# Side-chain edits in a minibinder against a HEAT repeat protein

A phenylalanine on a short strand of the target, touched by both helical and strand residues of the starting binder, marked the centre of this site. The target was a HEAT repeat domain-containing protein from Pseudomonadota, or possibly one domain of it, and the binder was a 63-residue miniprotein.

Target sequence: MTGQGTRPEDVLPDDQDFTTIQGVRVRKGTIFAALKNIELLQSGDPELRAAALKTLRDLAPALVVLDLHRHFQCRDPEVEQLIADAAEKLEG

Starting binder: SLLVKYFLELNSSLSPKEKRKAERFLSSLEEYFIVKSEESAREFAEILYRNYDYIVGDFPDDN

The two are predicted to dock like this:
């Protein structure tokens, strides 16, 4: 019982902190990462804003498969559009 | 919030520490996201329940 790290299901050679939903890999902490990037977006620094938007675009498919877009509206209209665009791509 | 209420109803067996972590997570989420309806709060609470480790797992603990 103390042999954690020797069973394939308990310890994988690669980090497999993902699950797959509707063909999209969802990593642990995706929503938290999105929240941190929205905070950066609202900092007002143009370089931080651009980086945050790029990261949010990458995270958006995971937010969609977790149904965030269906149940919530983002207070930031750029982020809301980002999420809506990802939802459209997954449907099309 | 309704989200916290419905989540805690589904997860009555969570430890006090886990309940506080989930409450903090949901509070942070609601700073940026507005739940569309009571039905949506209920439905997302179920998603959060089913996917707790993936949704809440990397959210920081209290200091």
């Amino acid at each position: 019982m103390t042999g954690q790290g020797t069973r394939p299901e308990d310890v994988l050679p690669d980090d497999q902190d993902f699950t797959t939903i509707q063909g999209v890999r969802v990593r642990k902490g995706t929503i938290f990462a999105a929240l941190k990037n929205i905070e950066l977006l609202q900092s007002g620094d143009p370089e931080l804003r651009a980086a945050a938007l790029k990261t949010l675009r990458d995270l958006a498919p995971a937010l969609v498969v977790l149904d965030l877009h269906r149940h919530f509206q983002c207070r930031d209209p750029e982020v809301e559009q980002l999420i809506a665009d990802a939802a459209e791509k997954l449907e099309g | 919030s309704l989200l916290v209420k419905y989540f805690l109803e589904l997860n009555s067996s969570l430890s006090p520490k886990e309940k506080r972590k989930a409450e903090r997570f949901l509070s942070s989420l609601e700073e940026y996201f507005i739940v569309k309806s009571e039905e949506s709060a209920r439905e997302f609470a179920e998603i959060l329940y089913r996917n707790y480790d993936y949704i809440v797992g990397d959210f920081p603990d209290d200091n």

That phenylalanine, target Phe72, adjoined a hydrophobic patch that included Leu35, Ile38 and Leu68. The binder's strand paired with target residues around Gln73, its second helix lay against Ile31 and Leu35, and its third helix ran from target His71 toward Lys28.

Every structure and every effect on binding described here came from computation, not from experiment. Each variant was built on and compared with the template, meaning the best design up to that point.

## 1. D53N+F59Y

Binder Asp53, in the third helix, grazed target Lys28, while Phe59, in the tail, rested on target Phe32. The variant ranked about level with the template and was not kept. Both contacts persisted, suggesting that position 59 had room for an added hydroxyl.

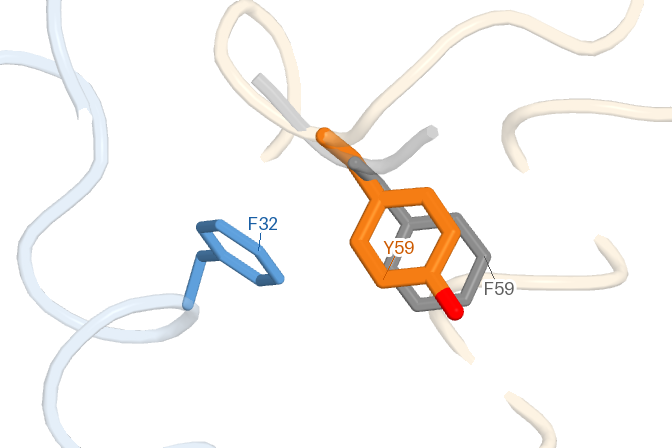
Binder edit F59Y, with the old side chain in gray, the new one in orange and target Phe32 in blue. In every panel, a dashed line is a polar contact in that particular model; the text follows the consensus of the predictions, so the two can differ.

## 2. L29F+E30N+F33M+F44M

Binder Leu29, Phe33 and Phe44 surrounded target Phe72, and the Glu30 backbone hydrogen-bonded to target Arg75. This combination came out far behind in the prediction. Met33 still met target Phe72 and Cys74 but gave up Leu35, Ile38, Leu68 and Ile83, and Asn30 lost the hydrogen bond. Vacating the hydrophobic patch was a plausible cause, though no edit was isolated.

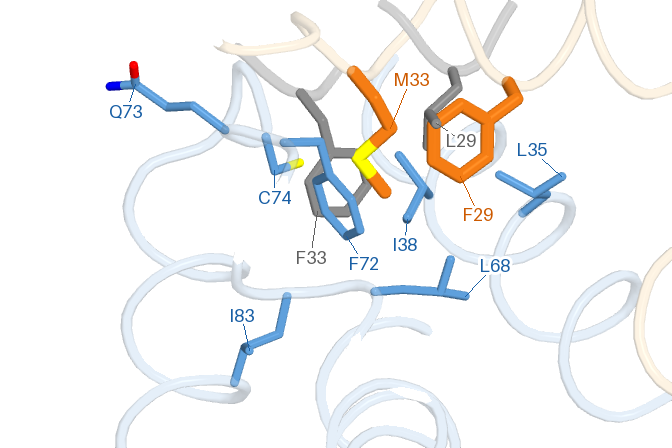
F33M and L29F among target Leu35, Ile38, Phe72 and Cys74.

## 3. V35W+D58L

On the binder's strand, Val35 touched target Phe72; in the tail, Asp58 lay against target Lys28 and Gly29. The pair ranked lower. Both replacements kept those partners, but binder Tyr32 parted from target Leu35 and binder Lys36 from target Arg70, perhaps because the bulky tryptophan shifted the strand.

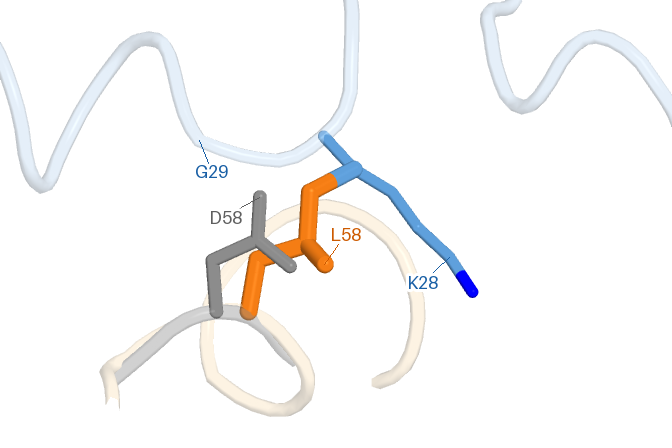
D58L beside target Lys28 and Gly29.

## 4. D53Y

Binder Asp53 made only a glancing contact with target Lys28. With tyrosine there, the design came out ahead in the prediction and became the template. Tyr53 packed against the lysine, which also gained a salt bridge to binder Asp58. The ring may have supported the lysine's hydrocarbon stem and positioned its charged tip.

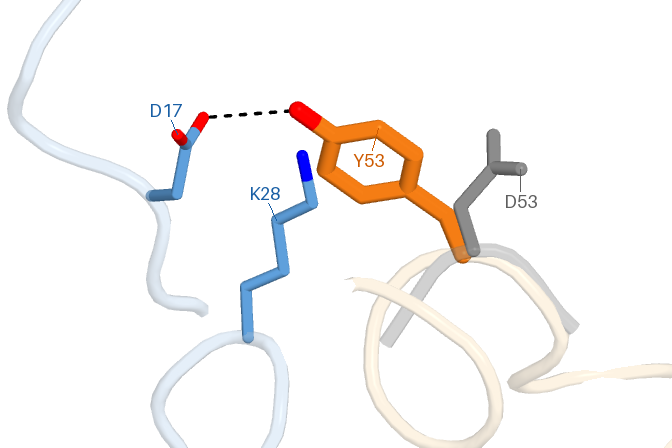
D53Y near target Asp17 and Lys28.

## 5. E43Y

Glu43, in the binder's third helix, leaned on target His71. The edit ranked lower and was dropped. Tyr43 also touched the histidine, but binder Phe44 no longer did, and the salt bridge from binder Asp58 disappeared. The new ring may have displaced a useful neighbour.

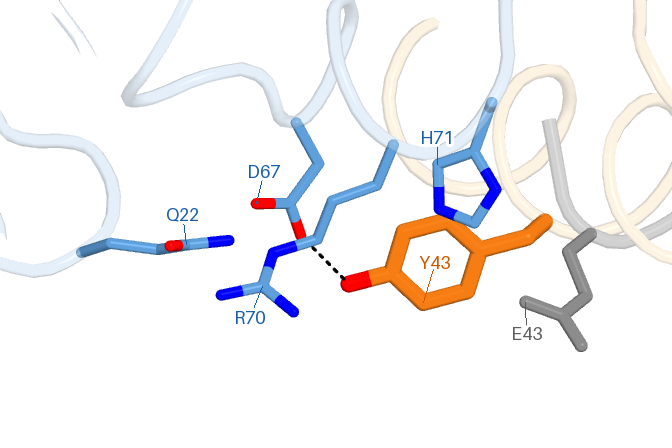
E43Y with target Asp67, Arg70 and His71.

## 6. S28L+I34V

Ser28, in the binder's second helix, scarcely reached target Leu35, while Ile34 paired its backbone with target Gln73 and touched Arg75. The variant ranked higher, and both edits were carried forward. Val34 reproduced the isoleucine's contacts, whereas Leu28 now covered target Phe32 and Leu35. That added hydrophobic packing was the likelier source of the gain, although neither edit was tested alone.

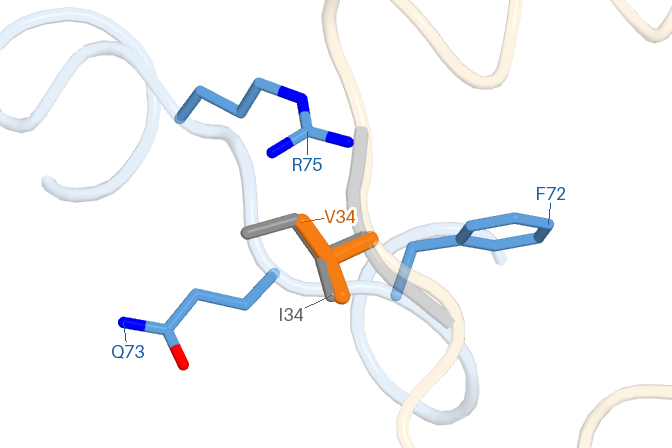
I34V alongside target Phe72, Gln73 and Arg75.

## 7. I47V+N51I

In the binder's third helix, Ile47 contacted target Leu66 and Asp67, and Asn51 also met Leu66. The prediction put this pair far behind. Ile51 stayed on Leu66, but Val47 had no stable contact, and binder Tyr54 and Ile55 lost target Lys28 and Leu66, respectively. A branched side chain at position 51 may have changed how the helix sat.

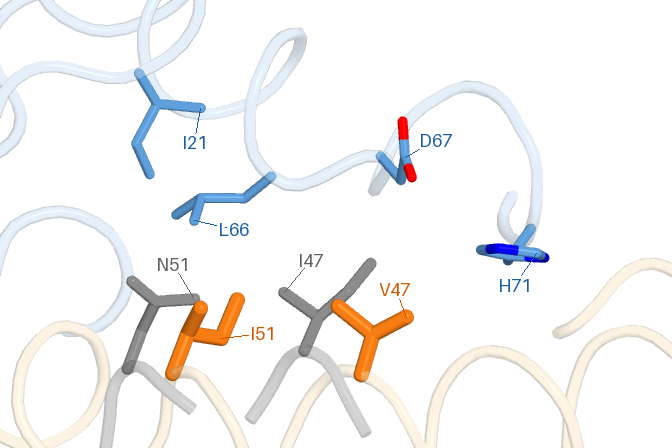
N51I and I47V facing target Ile21, Leu66 and Asp67.

## 8. F33Y+I47R+G57D+F59V

Binder Phe33 filled the hydrophobic patch, Ile47 met target Leu66 and Asp67, Gly57 brushed target Lys28, and Phe59 lay on target Phe32. Together the edits ranked far lower. Arg47 gained a salt bridge to Asp67 and a hydrogen bond to the Leu66 backbone, yet Tyr33 lost target Ile83 and binder Tyr53 slipped off Lys28. Burying a hydroxyl among nonpolar residues may have contributed.

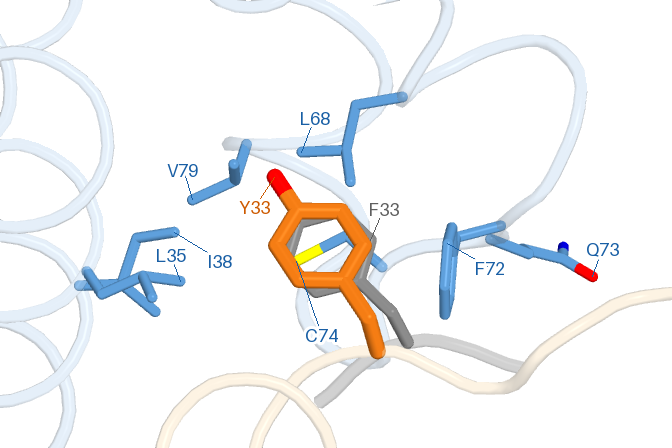
F33Y amid target Leu35, Ile38, Leu68 and Phe72.

## 9. P16E

Pro16, early in the binder's second helix, had no lasting contact with the target. Its replacement came out behind in the prediction. Glu16 made no such contact either, so the interface offered no explanation.

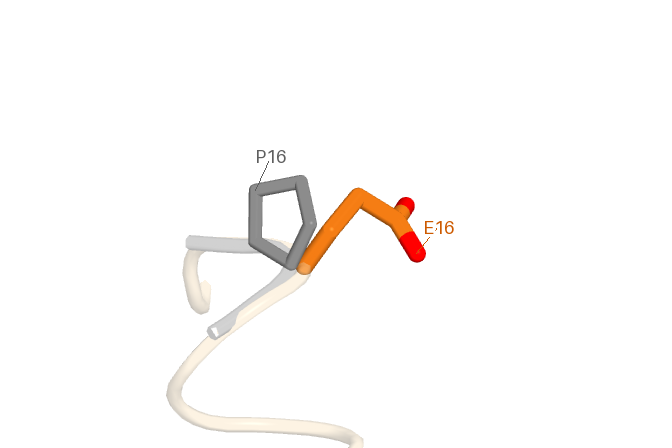
P16E, with no target residue near enough to be drawn.

## 10. S40H+E43T

Binder Ser40 hydrogen-bonded to target His71, and Glu43 packed against the same residue. This variant ranked below the template. Those interactions survived, and both His40 and binder Lys36 gained hydrogen bonds to the backbone of target Arg70. The contacts did not explain the decline, but they showed that extra hydrogen bonds need not improve predicted binding.

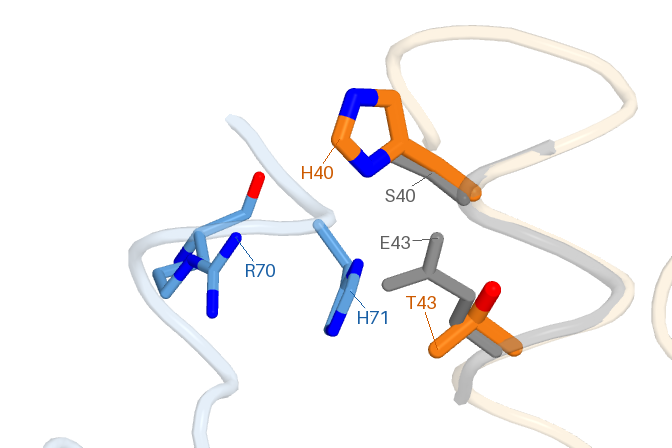
S40H and E43T next to target Arg70 and His71.

## 11. L29A

From the binder's second helix, Leu29 bridged target Leu35 and Phe72. Trimming it left the design far behind in the prediction. Ala29 reached only Leu35, and binder Leu28, Tyr32 and Phe44 also lost packing. As a lone edit, this established the leucine's importance in the model, probably as both a direct contact and a support for its neighbours.

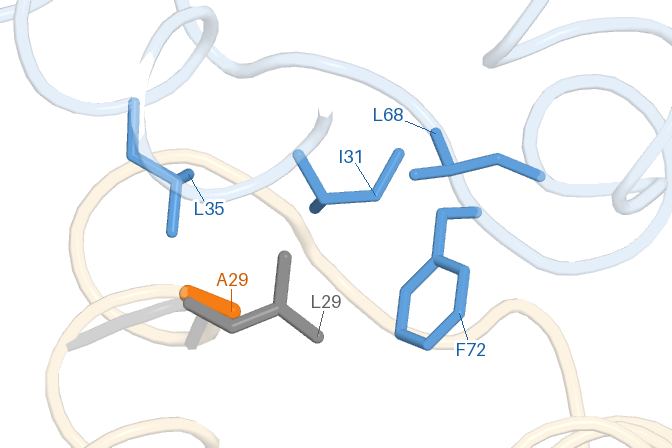
L29A opposite target Ile31, Leu35, Leu68 and Phe72.

## 12. F33E+S40E

Binder Phe33 sat within the hydrophobic patch, and Ser40 bonded to target His71. The double glutamate variant ranked far lower. No reliable binding arrangement was predicted, so its contacts could not be described. Placing a charge in the nonpolar patch was the likely problem, although S40E may have shared responsibility.

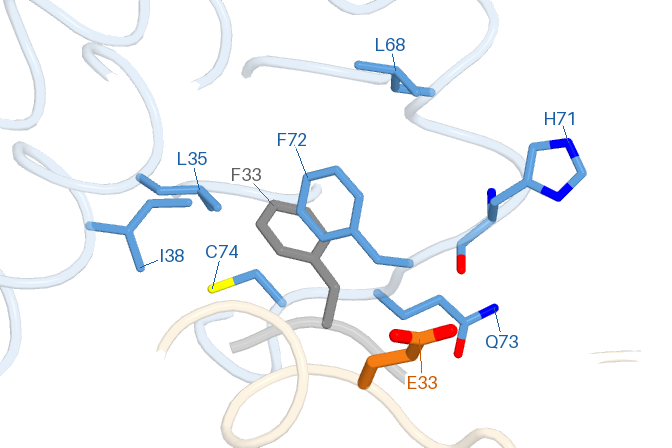
F33E with target Leu35, Ile38, Leu68 and Phe72.

## 13. E30D+Y32F+G57A+P60D

Binder Glu30 and Tyr32 held target Arg75 through their backbones, and the tyrosine lay along target Leu35, Ile38 and Glu39. Binder Gly57 skimmed target Lys28, and Pro60 touched target Phe32. The set came out far behind in the prediction. The backbone bonds remained, but the ring at binder position 32 traded Leu35 for target Gln42, and neither Asp60 nor binder Leu28 packed against target Phe32. Uncovering that residue may have been part of the cost.

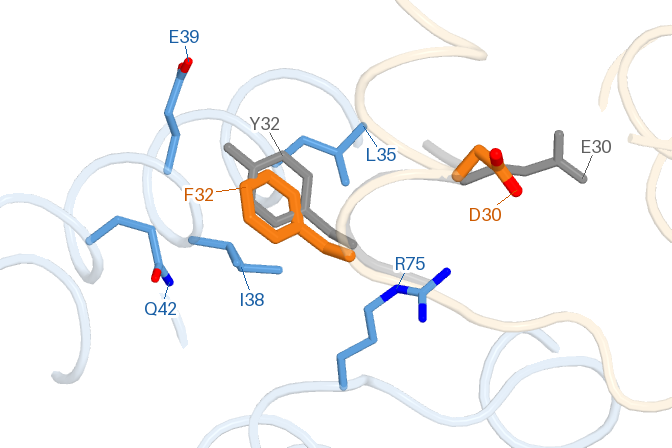
Y32F and E30D near target Ile38, Glu39, Gln42 and Arg75.

## 14. V35P+Y53D

Binder Val35 adjoined target Phe72, and Tyr53 rested on target Lys28. The result ranked far lower than the template. Asp53 hardly reached the lysine, undoing the packing gained in variant 4, and although Pro35 still met Phe72, binder Ser40 lost its hydrogen bond to target His71. Proline generally suits strands poorly and may have compounded the loss.

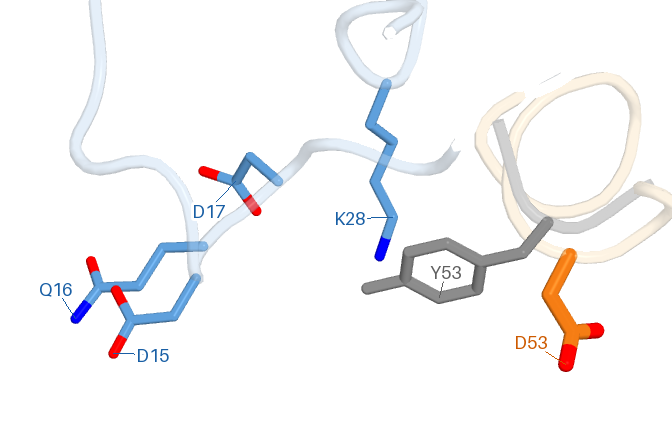
Y53D beside target Asp17 and Lys28.

## 15. V35F+Y53H

The same binder residues, Val35 on target Phe72 and Tyr53 on target Lys28, both received aromatic replacements. The prediction placed this variant far behind. His53 only grazed the lysine. Phe35 kept its partner, but binder Leu3, Ser40 and Phe44 lost interactions with target Phe72, His71 and Leu68, respectively, suggesting crowding around the strand.

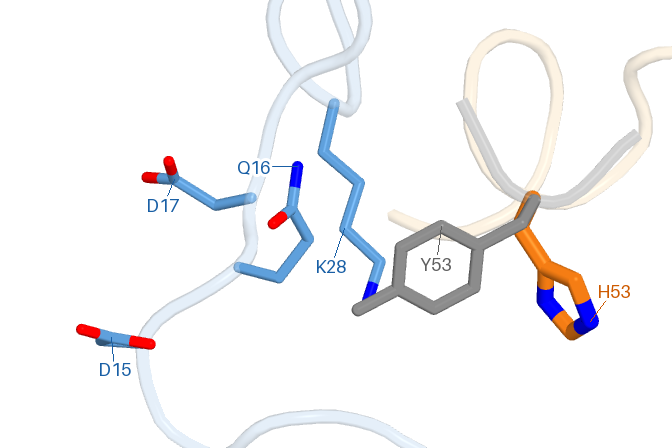
Y53H near target Asp15, Gln16, Asp17 and Lys28.

## 16. E30L+E31S+E43K+D58N

Binder Glu30 and Glu31 made backbone hydrogen bonds to target Arg75, Glu43 touched target His71, and Asp58 formed a salt bridge with target Lys28. Replacing all four acids put the design ahead in the prediction, and it became the template. The Arg75 and His71 contacts persisted, while Asn58 hydrogen-bonded to Lys28 and reached target Leu12. Reduced negative charge may have suited this acid-rich target, but the individual contributions were unresolved.

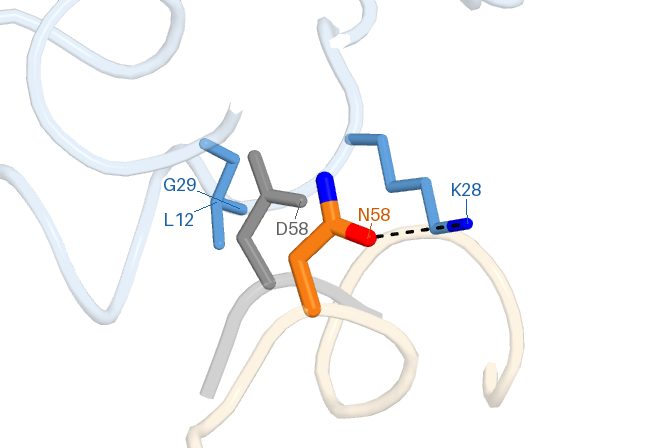
D58N with target Leu12, Lys28 and Gly29.

## 17. L28S+Y32K+V34I+N58D

Three edits restored starting residues where binder Leu28 covered target Phe32 and Leu35, Val34 paired with target Gln73, and Asn58 bonded to target Lys28. The other replaced binder Tyr32, which lay on target Leu35, Ile38 and Glu39. The variant ranked far lower. Lys32 and Asp58 made salt bridges to Glu39 and Lys28, respectively, but Ser28 surrendered the leucine's packing. The ion pairs apparently could not make up for the lost nonpolar bulk.

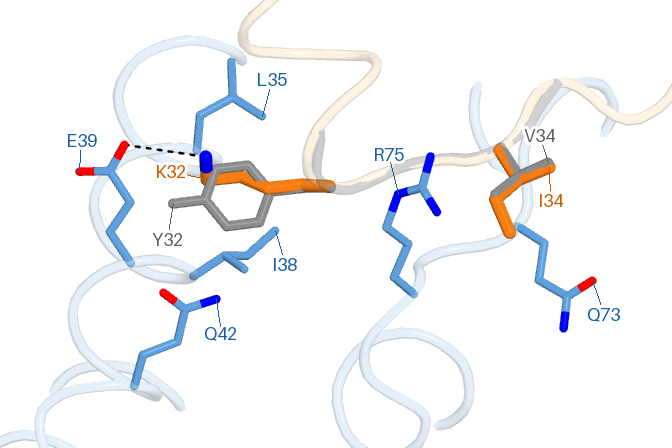
Y32K and V34I against target Leu35, Glu39, Gln73 and Arg75.

## 18. S12P+I47V

Ser12, in a binder loop, had no persistent target contact, while Ile47 touched target Leu66 and Asp67. The ranking was essentially unchanged, and the template stayed. Pro12 remained off the interface, and Val47 retained Leu66. This tolerance pointed to N51I, or its pairing with I47V, as the trouble in variant 7, although the templates differed.

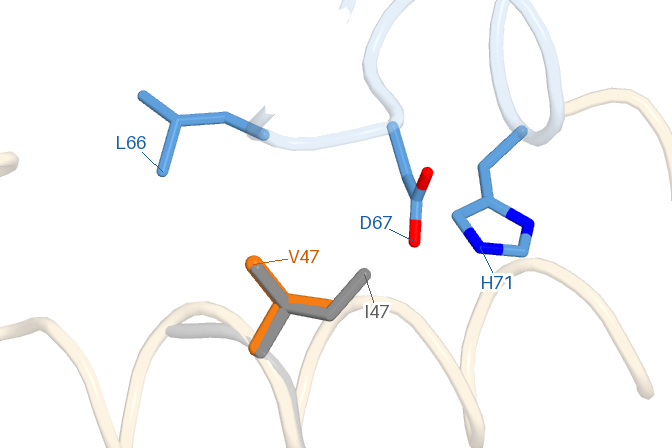
I47V by target Leu66, Asp67 and His71.

## 19. F33Y+F44I+Y53F+F59I

Binder Phe33 occupied the hydrophobic patch, Phe44 met target His71 and Phe72, and Phe59 touched target Phe32. In this template, binder Tyr53 hydrogen-bonded to target Asp17 and Lys28. The edits came out far behind in the prediction. Both isoleucines kept their predecessors' partners, but Tyr33 lost target Leu68 and Ile83, and Phe53 lost the hydrogen bonds. A hydroxyl thus seemed unwelcome at position 33 and useful at 53, though neither effect was isolated.

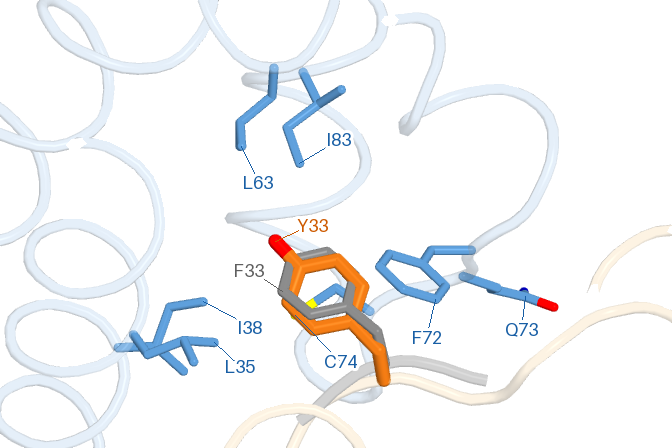
F33Y surrounded by target Leu35, Ile38, Phe72, Cys74 and Ile83.

## The final design and the target's preferences

Variant 16 was the best overall and ranked far higher than the starting binder. It carried S28L+E30L+E31S+I34V+E43K+D53Y+D58N, accumulated from variants 4, 6 and 16.

Final binder: SLLVKYFLELNSSLSPKEKRKAERFLSLLLSYFVVKSEESARKFAEILYRNYYYIVGNFPDDN

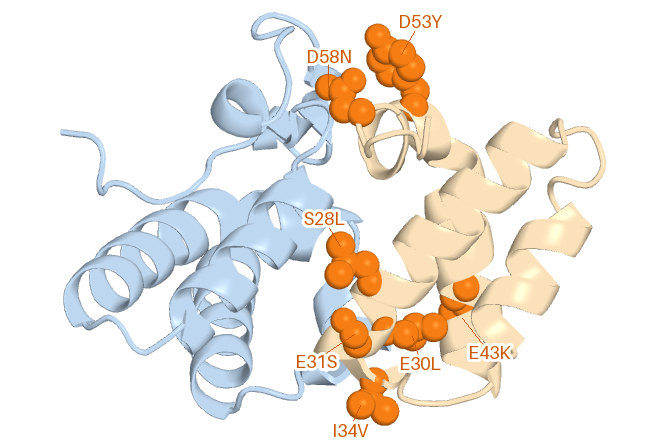
The final complex, with the target in pale blue, the binder in pale orange and the side chains that differ from the start as orange spheres.

The predictions favored a closely fitted hydrophobic centre, with binder Leu29 spanning target Leu35 and Phe72, and binder Phe33 filling the adjacent patch. Binder Leu28, Phe59 and Pro60 extended this cover over target Phe32, while binder Tyr32 and Phe44 flanked the centre. Backbone hydrogen bonds from binder positions 32, 34 and 36 to target Arg75, Gln73 and His71 aligned the strand, where a compact valine was preferred at position 35.

At the polar edge, the predictions favored tyrosine at binder position 53, offering both a ring and a hydroxyl to target Asp17 and Lys28. Binder positions 30, 31, 43 and 58 did not need their acids.

Shortening binder Leu29 and placing tyrosine at position 43 were each disfavored alone, as was the unexplained P16E. Combined edits also argued against polar or flexible replacements for binder Phe33, bulky rings or proline at 35, larger residues at 40 and isoleucine at 51. New salt bridges did not rescue predicted binding in variants that gave up hydrophobic packing.